User: The target is a type VII toxin-antitoxin system HepT family RNase toxin from Pseudomonadota.

Target sequence: MSDDVILAKAQSLERCVRRAREELAASADFAVDLTRQDAAILNVQRACELAVDIAFRLVRLNDLGAPATNRDAIDLLAAARMIDASLALSLKRMIGFRNVAVHQYIDLDITVVESVIRLGLDDLLAFSSVALRLSPNAG

Starting nanobody, numbered sequentially: QVQLVESGGGLVRTGGSLRLSCAASGSIEDFLYMKWYRQAPGLQREWIATILFWLDLKYASSVEGRFTGSRENEETVYLYLNNLEPEDTAVYYCEVLDMATAKNYWGQGTQVTVSS

Predicted starting complex, target first:
């Protein structure tokens, strides 16, 4: 049985990934579809935030230290070998994208958003799956 | 503070080639993207290429097939300019988006002049 908080956040993360993909896939011309752009970006942001939440909880549940930043939390998990280096790099890139999206939302290049949806979301799903296996309540 | 230095510009004949470089302070893996722009005299700055560090490369239609971006190390990105024409005469700039600060940084530019 997985940790209840991690399970709830992983389910929400999966839903956000699905919603972002649905909005991109449903758009005939995503670059001009502002409503679908807004929905996709919001869901990617939420998925990244949920991944960060899960990472901090794993750090705490496993006594891995006191991360000062979101990236520190990912580095602690990698140092503990709970995630591999490739996944850690991808998560830090998604955290970086989320930071940009929050601070530059109106000015964000939509072709970059499309690339993030196409290239980055599977790594968030991979992380949520790893997290469910690593939670102290997992059987 | 990110600092960027473009280089590789110069005078070249029509049909010639140049290699521009954009050297960044620190690692280019800290950027979400690097973009190339150019500005000809009296014109607005024009986007040329985007290098997204998940290996996605995009080019403006005016230069596609003639210009090629590449990443050769952790500090420098290159733009290869082939089959140059007088209309390619401009100052060429690179821009990065730093993920930690969420800020854009530009270099000072490098002049490319294409003679007939």
């Amino acid at each position: 049985m997985s940790d209840d908080v991690i399970l709830a956040k992983a389910q929400s993360l999966e839903r956000c990934v699905r919603r972002a993909r649905e909005e991109l896939a449903a758009s005939a011309d995503f670059a001009v579809d502002l409503t679908r752009q807004d929905a996709a970006i919001l869901n990617v942001q939420r998925a990244c935030e949920l991944a960060v939440d899960i990472a901090f909880r794993l750090v705490r549940l496993n006594d891995l230290g006191a991360p000062a930043t979101n990236r520190d939390a990912i580095d602690l998990l990698a140092a503990a070998r709970m995630i591999d280096a490739s996944l850690a790099l991808s998560l830090k890139r998604m955290i970086g994208f989320r930071n940009v999206a929050v601070h530059q939302y109106i000015d964000l290049d939509i072709t970059v958003v499309e690339s993030v949806i196409r290239l980055g979301l599977d790594d968030l799903l991979a992380f949520s799956s790893v997290a469910l296996r690593l939670s102290p309540n997992a059987g | 503070q990110v600092q960027l230095v473009e280089s590789g510009g110069g005078l070249v004949r029509t049909g010639g080639s140049l290699r521009l470089s954009c050297a960044a302070s620190g690692s280019i893996e800290d950027f979400l993207y690097m973009k190339w722009y150019r500005q000809a005299p009296g014109l607005q700055r024009e986007w040329i290429a985007t290098i997204l560090f998940w290996l996605d490369l995009k080019y403006a239609s005016s230069v596609e097939g003639r210009f090629t971006g590449s990443r050769e190390n952790e500090e420098t990105v290159y733009l290869y300019l082939n089959n140059l024409e007088p209309e390619d005469t401009a100052v060429y700039y690179c821009e990065v988006l730093d993920m930690a600060t969420a800020k854009n940084y530009w270099g000072q530019g490098t002049q490319v002049t294409v003679s007939s």

Advisor: All structures and effects described here come from computational prediction, not measurement.

User: What do D30→N in the nanobody's CDR1 and D56→E in its CDR2 do?

Advisor: Computed binding goes up. D56 only grazes target S115, whereas the longer E56 hydrogen-bonds to it, packs against target S115 and L119, and forms a salt bridge with target R118. Position 30 skims target R71 either way, so glutamate's reach is the likelier cause. This design becomes the current lead.

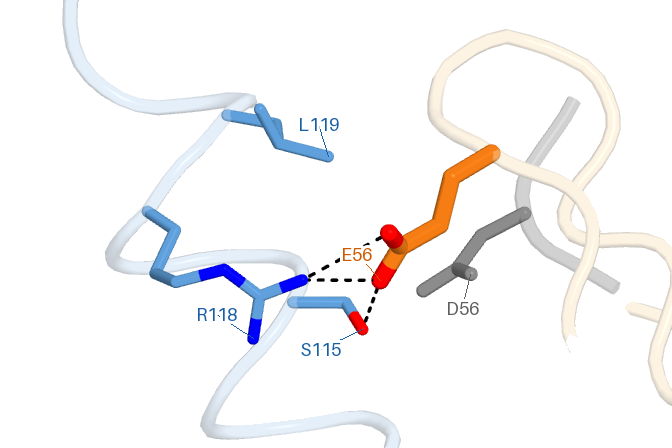
D56→E beside target S115, R118 and L119, with the old side chain gray, the new one orange and target residues blue. Only one of the repeated predictions is pictured each time, with dashes for its possible hydrogen bonds; the description keeps to bonds found in a majority of the models.

User: What about Y33→K in CDR1 with L55→G in CDR2?

Advisor: Computed binding goes down sharply. K33 keeps tyrosine's contact with target V112, adding a salt bridge to target D109 and a hydrogen bond to target T111. But G55 gives up leucine's packing on target V116 and L119, and the nanobody sits differently. The new polar bonds may not repay the lost hydrophobic cover.

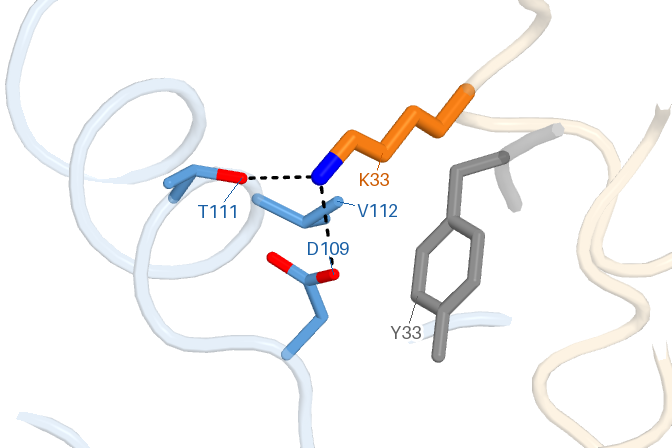
Y33→K with target D109, T111 and V112.

User: And F31→Y in CDR1, with L52→F and F53→T in CDR2?

Advisor: This design lowers computed binding. The larger F52 adds target S115 to leucine's contact with target V112, T53 newly brushes target R93, and position 31 has no stable contact either way. Nanobody M99 loses its packing on target R93, which may contribute, but the cause is unclear.

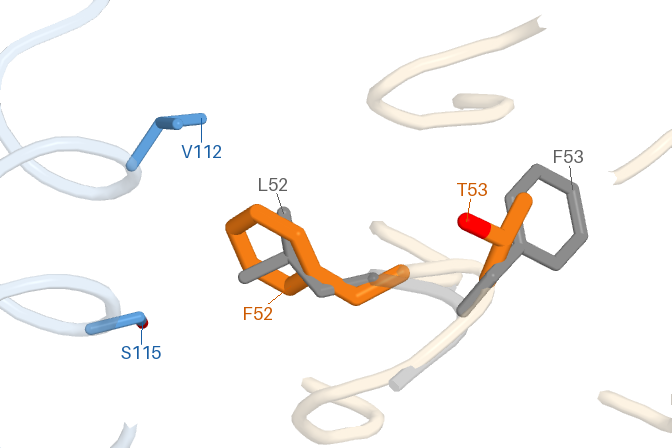
L52→F and F53→T with target V112 and S115.

User: Suppose CDR2 takes L55→W and K58→Y, and CDR3 takes M99→Y and N104→L?

Advisor: Computed binding falls steeply, and the model cannot place the nanobody reliably. In the current lead, L55 rests on target V116 and L119, M99 lies against target R93, G96 and V100, and N104 hydrogen-bonds to target Q104. Bulky rings might crowd these sites, and leucine's side chain cannot hydrogen-bond.

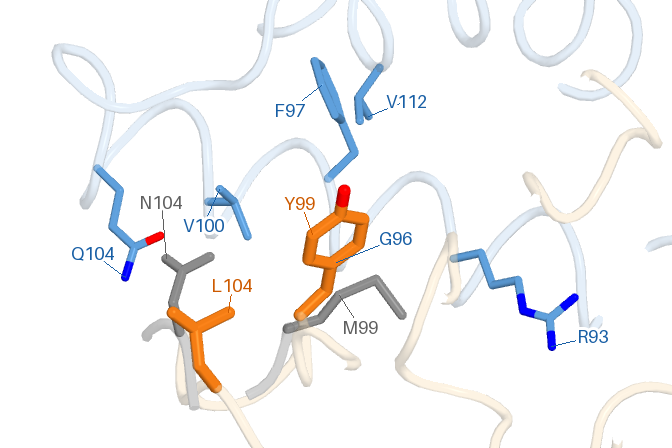
M99→Y and N104→L with target R93, G96, F97, V100, Q104 and V112.

User: How do L32→Q and Y33→R in CDR1 fare with L97→F in CDR3?

Advisor: There is a large drop in computed binding, with no trustworthy arrangement of the complex. Nanobody L32 and Y33 had covered target F97 and V112, while L97 met target V100 and Q104. Polar replacements plausibly suit that oily surface poorly, though the bulkier F97 on the nanobody could also matter.

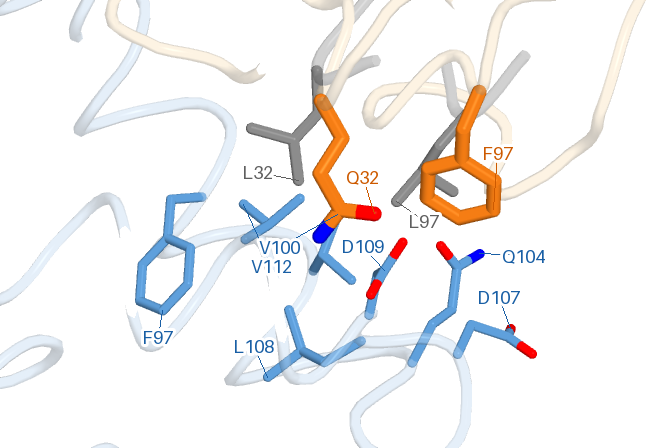
L32→Q and L97→F with target F97, V100, Q104, D107, L108, D109 and V112.

User: What of N30→M and L32→I in CDR1, plus L97→I and M99→I in CDR3?

Advisor: Computed binding goes down a long way. M30 makes only glancing contacts. I32 keeps target F97 but trades target V112 for R93, I97 loses target Q104, and I99 loses target V100. Isoleucine branches close to the backbone and may fit these CDR3 sites less well, but no substitution is isolated.

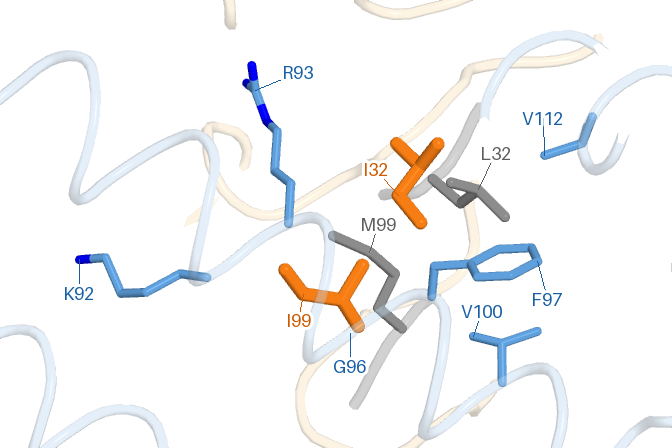
M99→I and L32→I with target K92, R93, G96, F97, V100 and V112.

User: Next, N30→T and L32→F in CDR1, with A102→E in CDR3?

Advisor: The result is much weaker computed binding. T30 has no stable contact, and F32 retains leucine's partners. E102 hydrogen-bonds to target H103 but loses alanine's packing on target V100 and H103. Nanobody M99 also loses target V100 and its backbone bond to target N99, suggesting that the larger, charged residue unsettles CDR3.

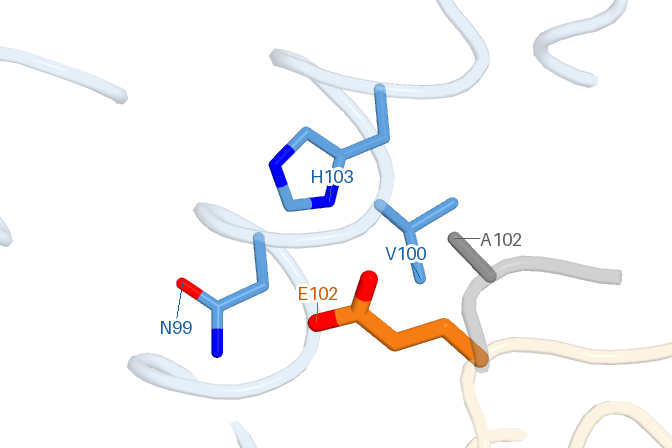
A102→E with target N99, V100 and H103.

User: What happens with N30→D in CDR1 and D98→Q and K103→F in CDR3?

Advisor: Computed binding is about unchanged. Position 98 still just brushes target V100, while positions 30 and 103 lose faint contacts with target R71 and Q104. These peripheral sites seem tolerant, and restoring D30 at no evident cost supports E56 as the source of the earlier gain. The current lead stays.

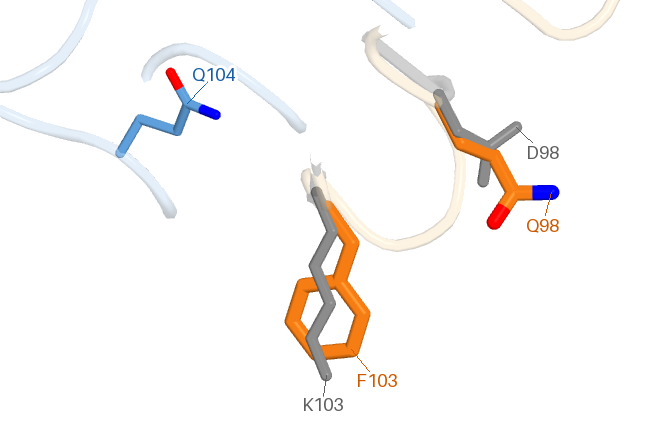
D98→Q and K103→F with target Q104.

User: And L32→F and Y33→F in CDR1, L52→F in CDR2 and A102→I in CDR3?

Advisor: Computed binding drops heavily. F32 adds packing on target R93 and V116, F33 keeps target V112, and F52 adds target S115. However, I102 loses alanine's backbone bond to target Q104, and nanobody M99 and A100 lose theirs to target N99. A bulkier residue at 102 may push the loop out of hydrogen-bonding range.

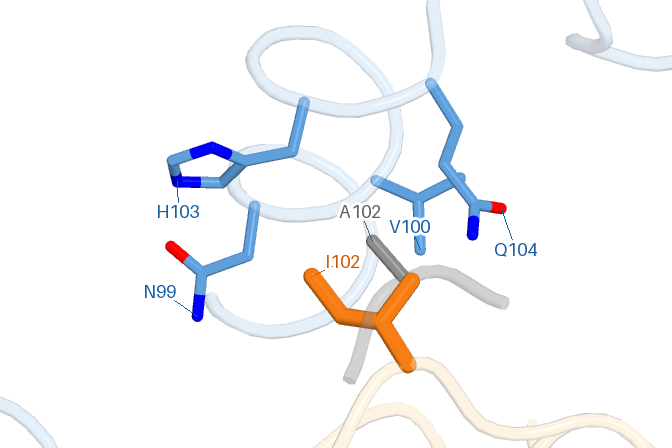
A102→I with target N99, V100, H103 and Q104.

User: How about L52→V, W54→F and L55→I in CDR2, with D98→N in CDR3?

Advisor: Computed binding holds roughly level. V52 reaches target S115 and L119 as well as V112, while I55 keeps target L119 but loses V116. F54 gives up tryptophan's contact with target R93, which nanobody F53 picks up, and N98 remains marginal. Gains and losses seem to cancel, and nothing is carried forward.

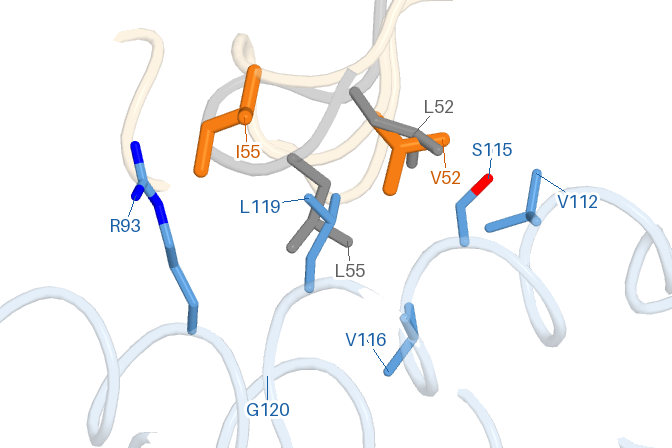
L52→V and L55→I with target R93, V112, S115, V116, L119 and G120.

User: What follows from Y33→P in CDR1, with L55→I and E56→R in CDR2?

Advisor: Computed binding goes down greatly, and the nanobody's placement becomes uncertain. Arginine would put a positive charge beside target R118, where E56 formed a salt bridge. Proline removes the ring resting on target V112 and constrains the backbone. Either could be responsible, whereas I55 has already appeared without an overall loss.

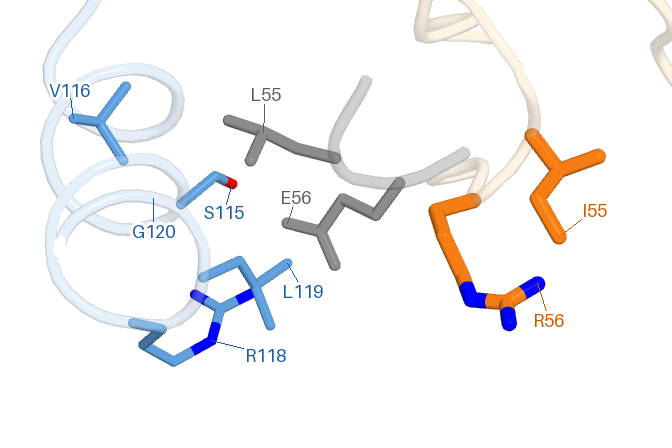
L55→I and E56→R, laid onto the earlier design's pose, with target S115, V116, R118, L119 and G120.

User: Now L32→D and K35→R in CDR1, with A100→G in CDR3?

Advisor: Computed binding is far lower. D32 forms a salt bridge with target R93 but abandons target F97 and V112. R35 exchanges lysine's salt bridge to target D109 for a bond to the backbone of target D107, while G100 keeps its backbone bond to target N99. Losing both hydrophobic packing and the D109 pairing probably outweighs the new bonds.

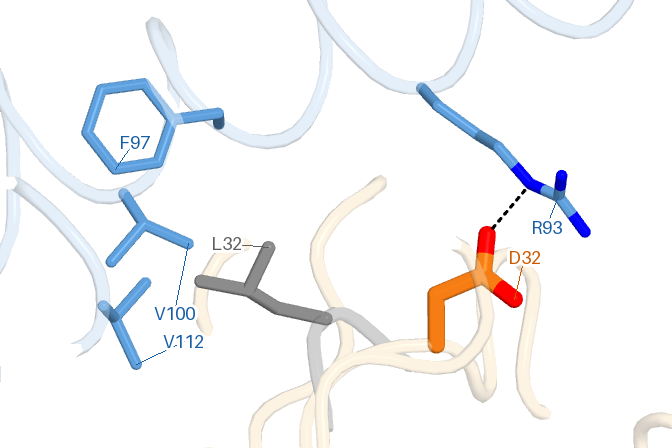
L32→D with target R93, F97, V100 and V112.

User: What about I28→P in CDR1, L52→F and F53→T in CDR2, and M99→L in CDR3?

Advisor: Computed binding rises. The nanobody shifts, and position 28, previously without stable contact, makes a backbone hydrogen bond to target R93. T53 packs on that arginine, F52 adds target S115, and nanobody E29 gains a salt bridge to target R71. L99 adds target F97, though methionine's backbone bond to target N99 is gone. F52 and T53 appeared in an earlier decline, so P28 or L99 may make the difference, although that design also carried Y31. This is now the current lead.

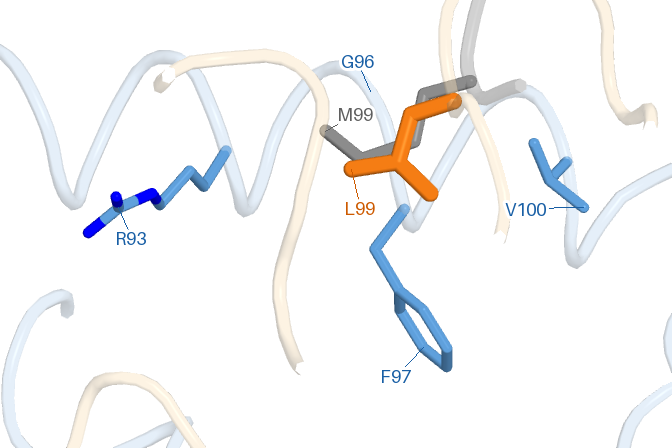
M99→L with target R93, G96, F97 and V100.

User: And L32→I in CDR1, K58→L in CDR2 and A100→E in CDR3?

Advisor: Computed binding goes up again. K58 sat near the like-charged target R118, and neutral L58 plausibly relieves that repulsion while making little contact itself. I32 keeps leucine's packing on target R93 and F97, and position 100 has no stable partner either way. Nanobody P28 also gains target L89, and A102 bonds through its backbone to target Q104. All three substitutions join the current lead.

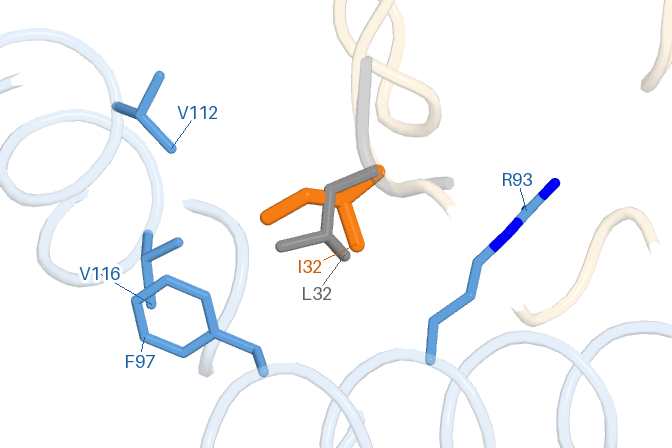
L32→I with target R93, F97, V112 and V116.

User: What do F52→L, E56→D and L58→S in CDR2 do with L97→I in CDR3?

Advisor: They send computed binding sharply down. L52 and D56 keep their predecessors' partners, S58 loses only faint contacts, and I97 packs on target V100, so local contacts explain little. Elsewhere, nanobody L99 loses target F97, and the nanobody's own R71 comes near target R93, a possible repulsion.

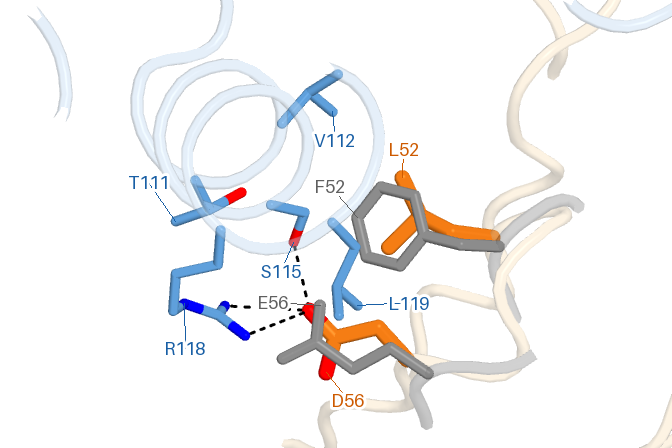
E56→D and F52→L with target T111, V112, S115, R118 and L119.

User: How does M34→I in CDR1 fare with T53→S and L55→G in CDR2 and K103→E in CDR3?

Advisor: Computed binding barely moves. S53 packs on target R93 as threonine does, and the other positions have no stable contact before or after. L55 no longer rests on the target, which may explain why glycine is tolerated here. Nanobody E29 loses its salt bridges to target R71 and K92 without evident cost. The current lead stands.

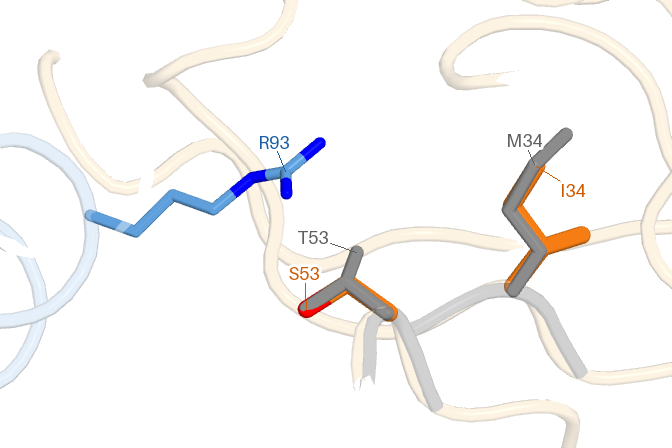
T53→S and M34→I with target R93.

User: Which design is best overall, and what does this target want?

Advisor: The best carries I28→P, D30→N, L32→I, L52→F, F53→T, D56→E, K58→L, M99→L and A100→E, and its computed binding is far above the starting design's.

Final sequence: QVQLVESGGGLVRTGGSLRLSCAASGSPENFIYMKWYRQAPGLQREWIATIFTWLELLYASSVEGRFTGSRENEETVYLYLNNLEPEDTAVYYCEVLDLETAKNYWGQGTQVTVSS

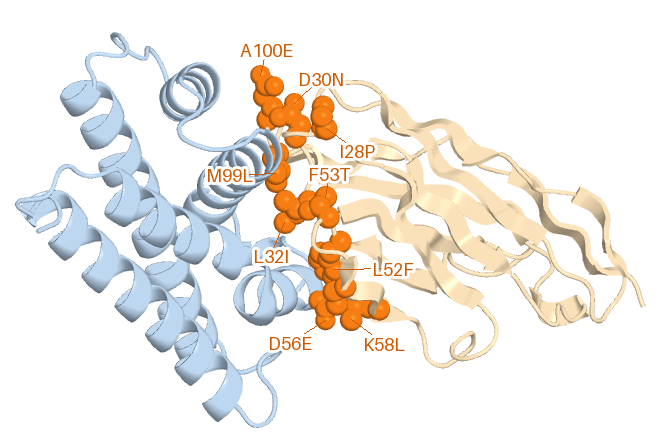
The whole final complex, with the target pale blue, the nanobody pale orange and side chains that differ from the start as orange spheres.

The predictions favor hydrophobic cover of the target's helices: nanobody I32 and L99 on target F97, L99 and a small A102 on target V100, aromatic Y33 and F52 on target V112, and W54 on target V116, L119 and G120. Target R93 is a hub, engaged by nanobody P28, I32, T53, L99 and framework E74.

Around that core, they favor complementary charges: nanobody E56 at target R118, K35 at target D109, and, less critically, E29 at target R71 and K92.

They disfavor positive charge near target R118, polar residues at nanobody position 32, replacing Y33 or L97, and enlarging A102. These preferences are inferred from grouped substitutions and can change when the nanobody shifts. Extra salt bridges are not enough in designs that also surrender hydrophobic packing.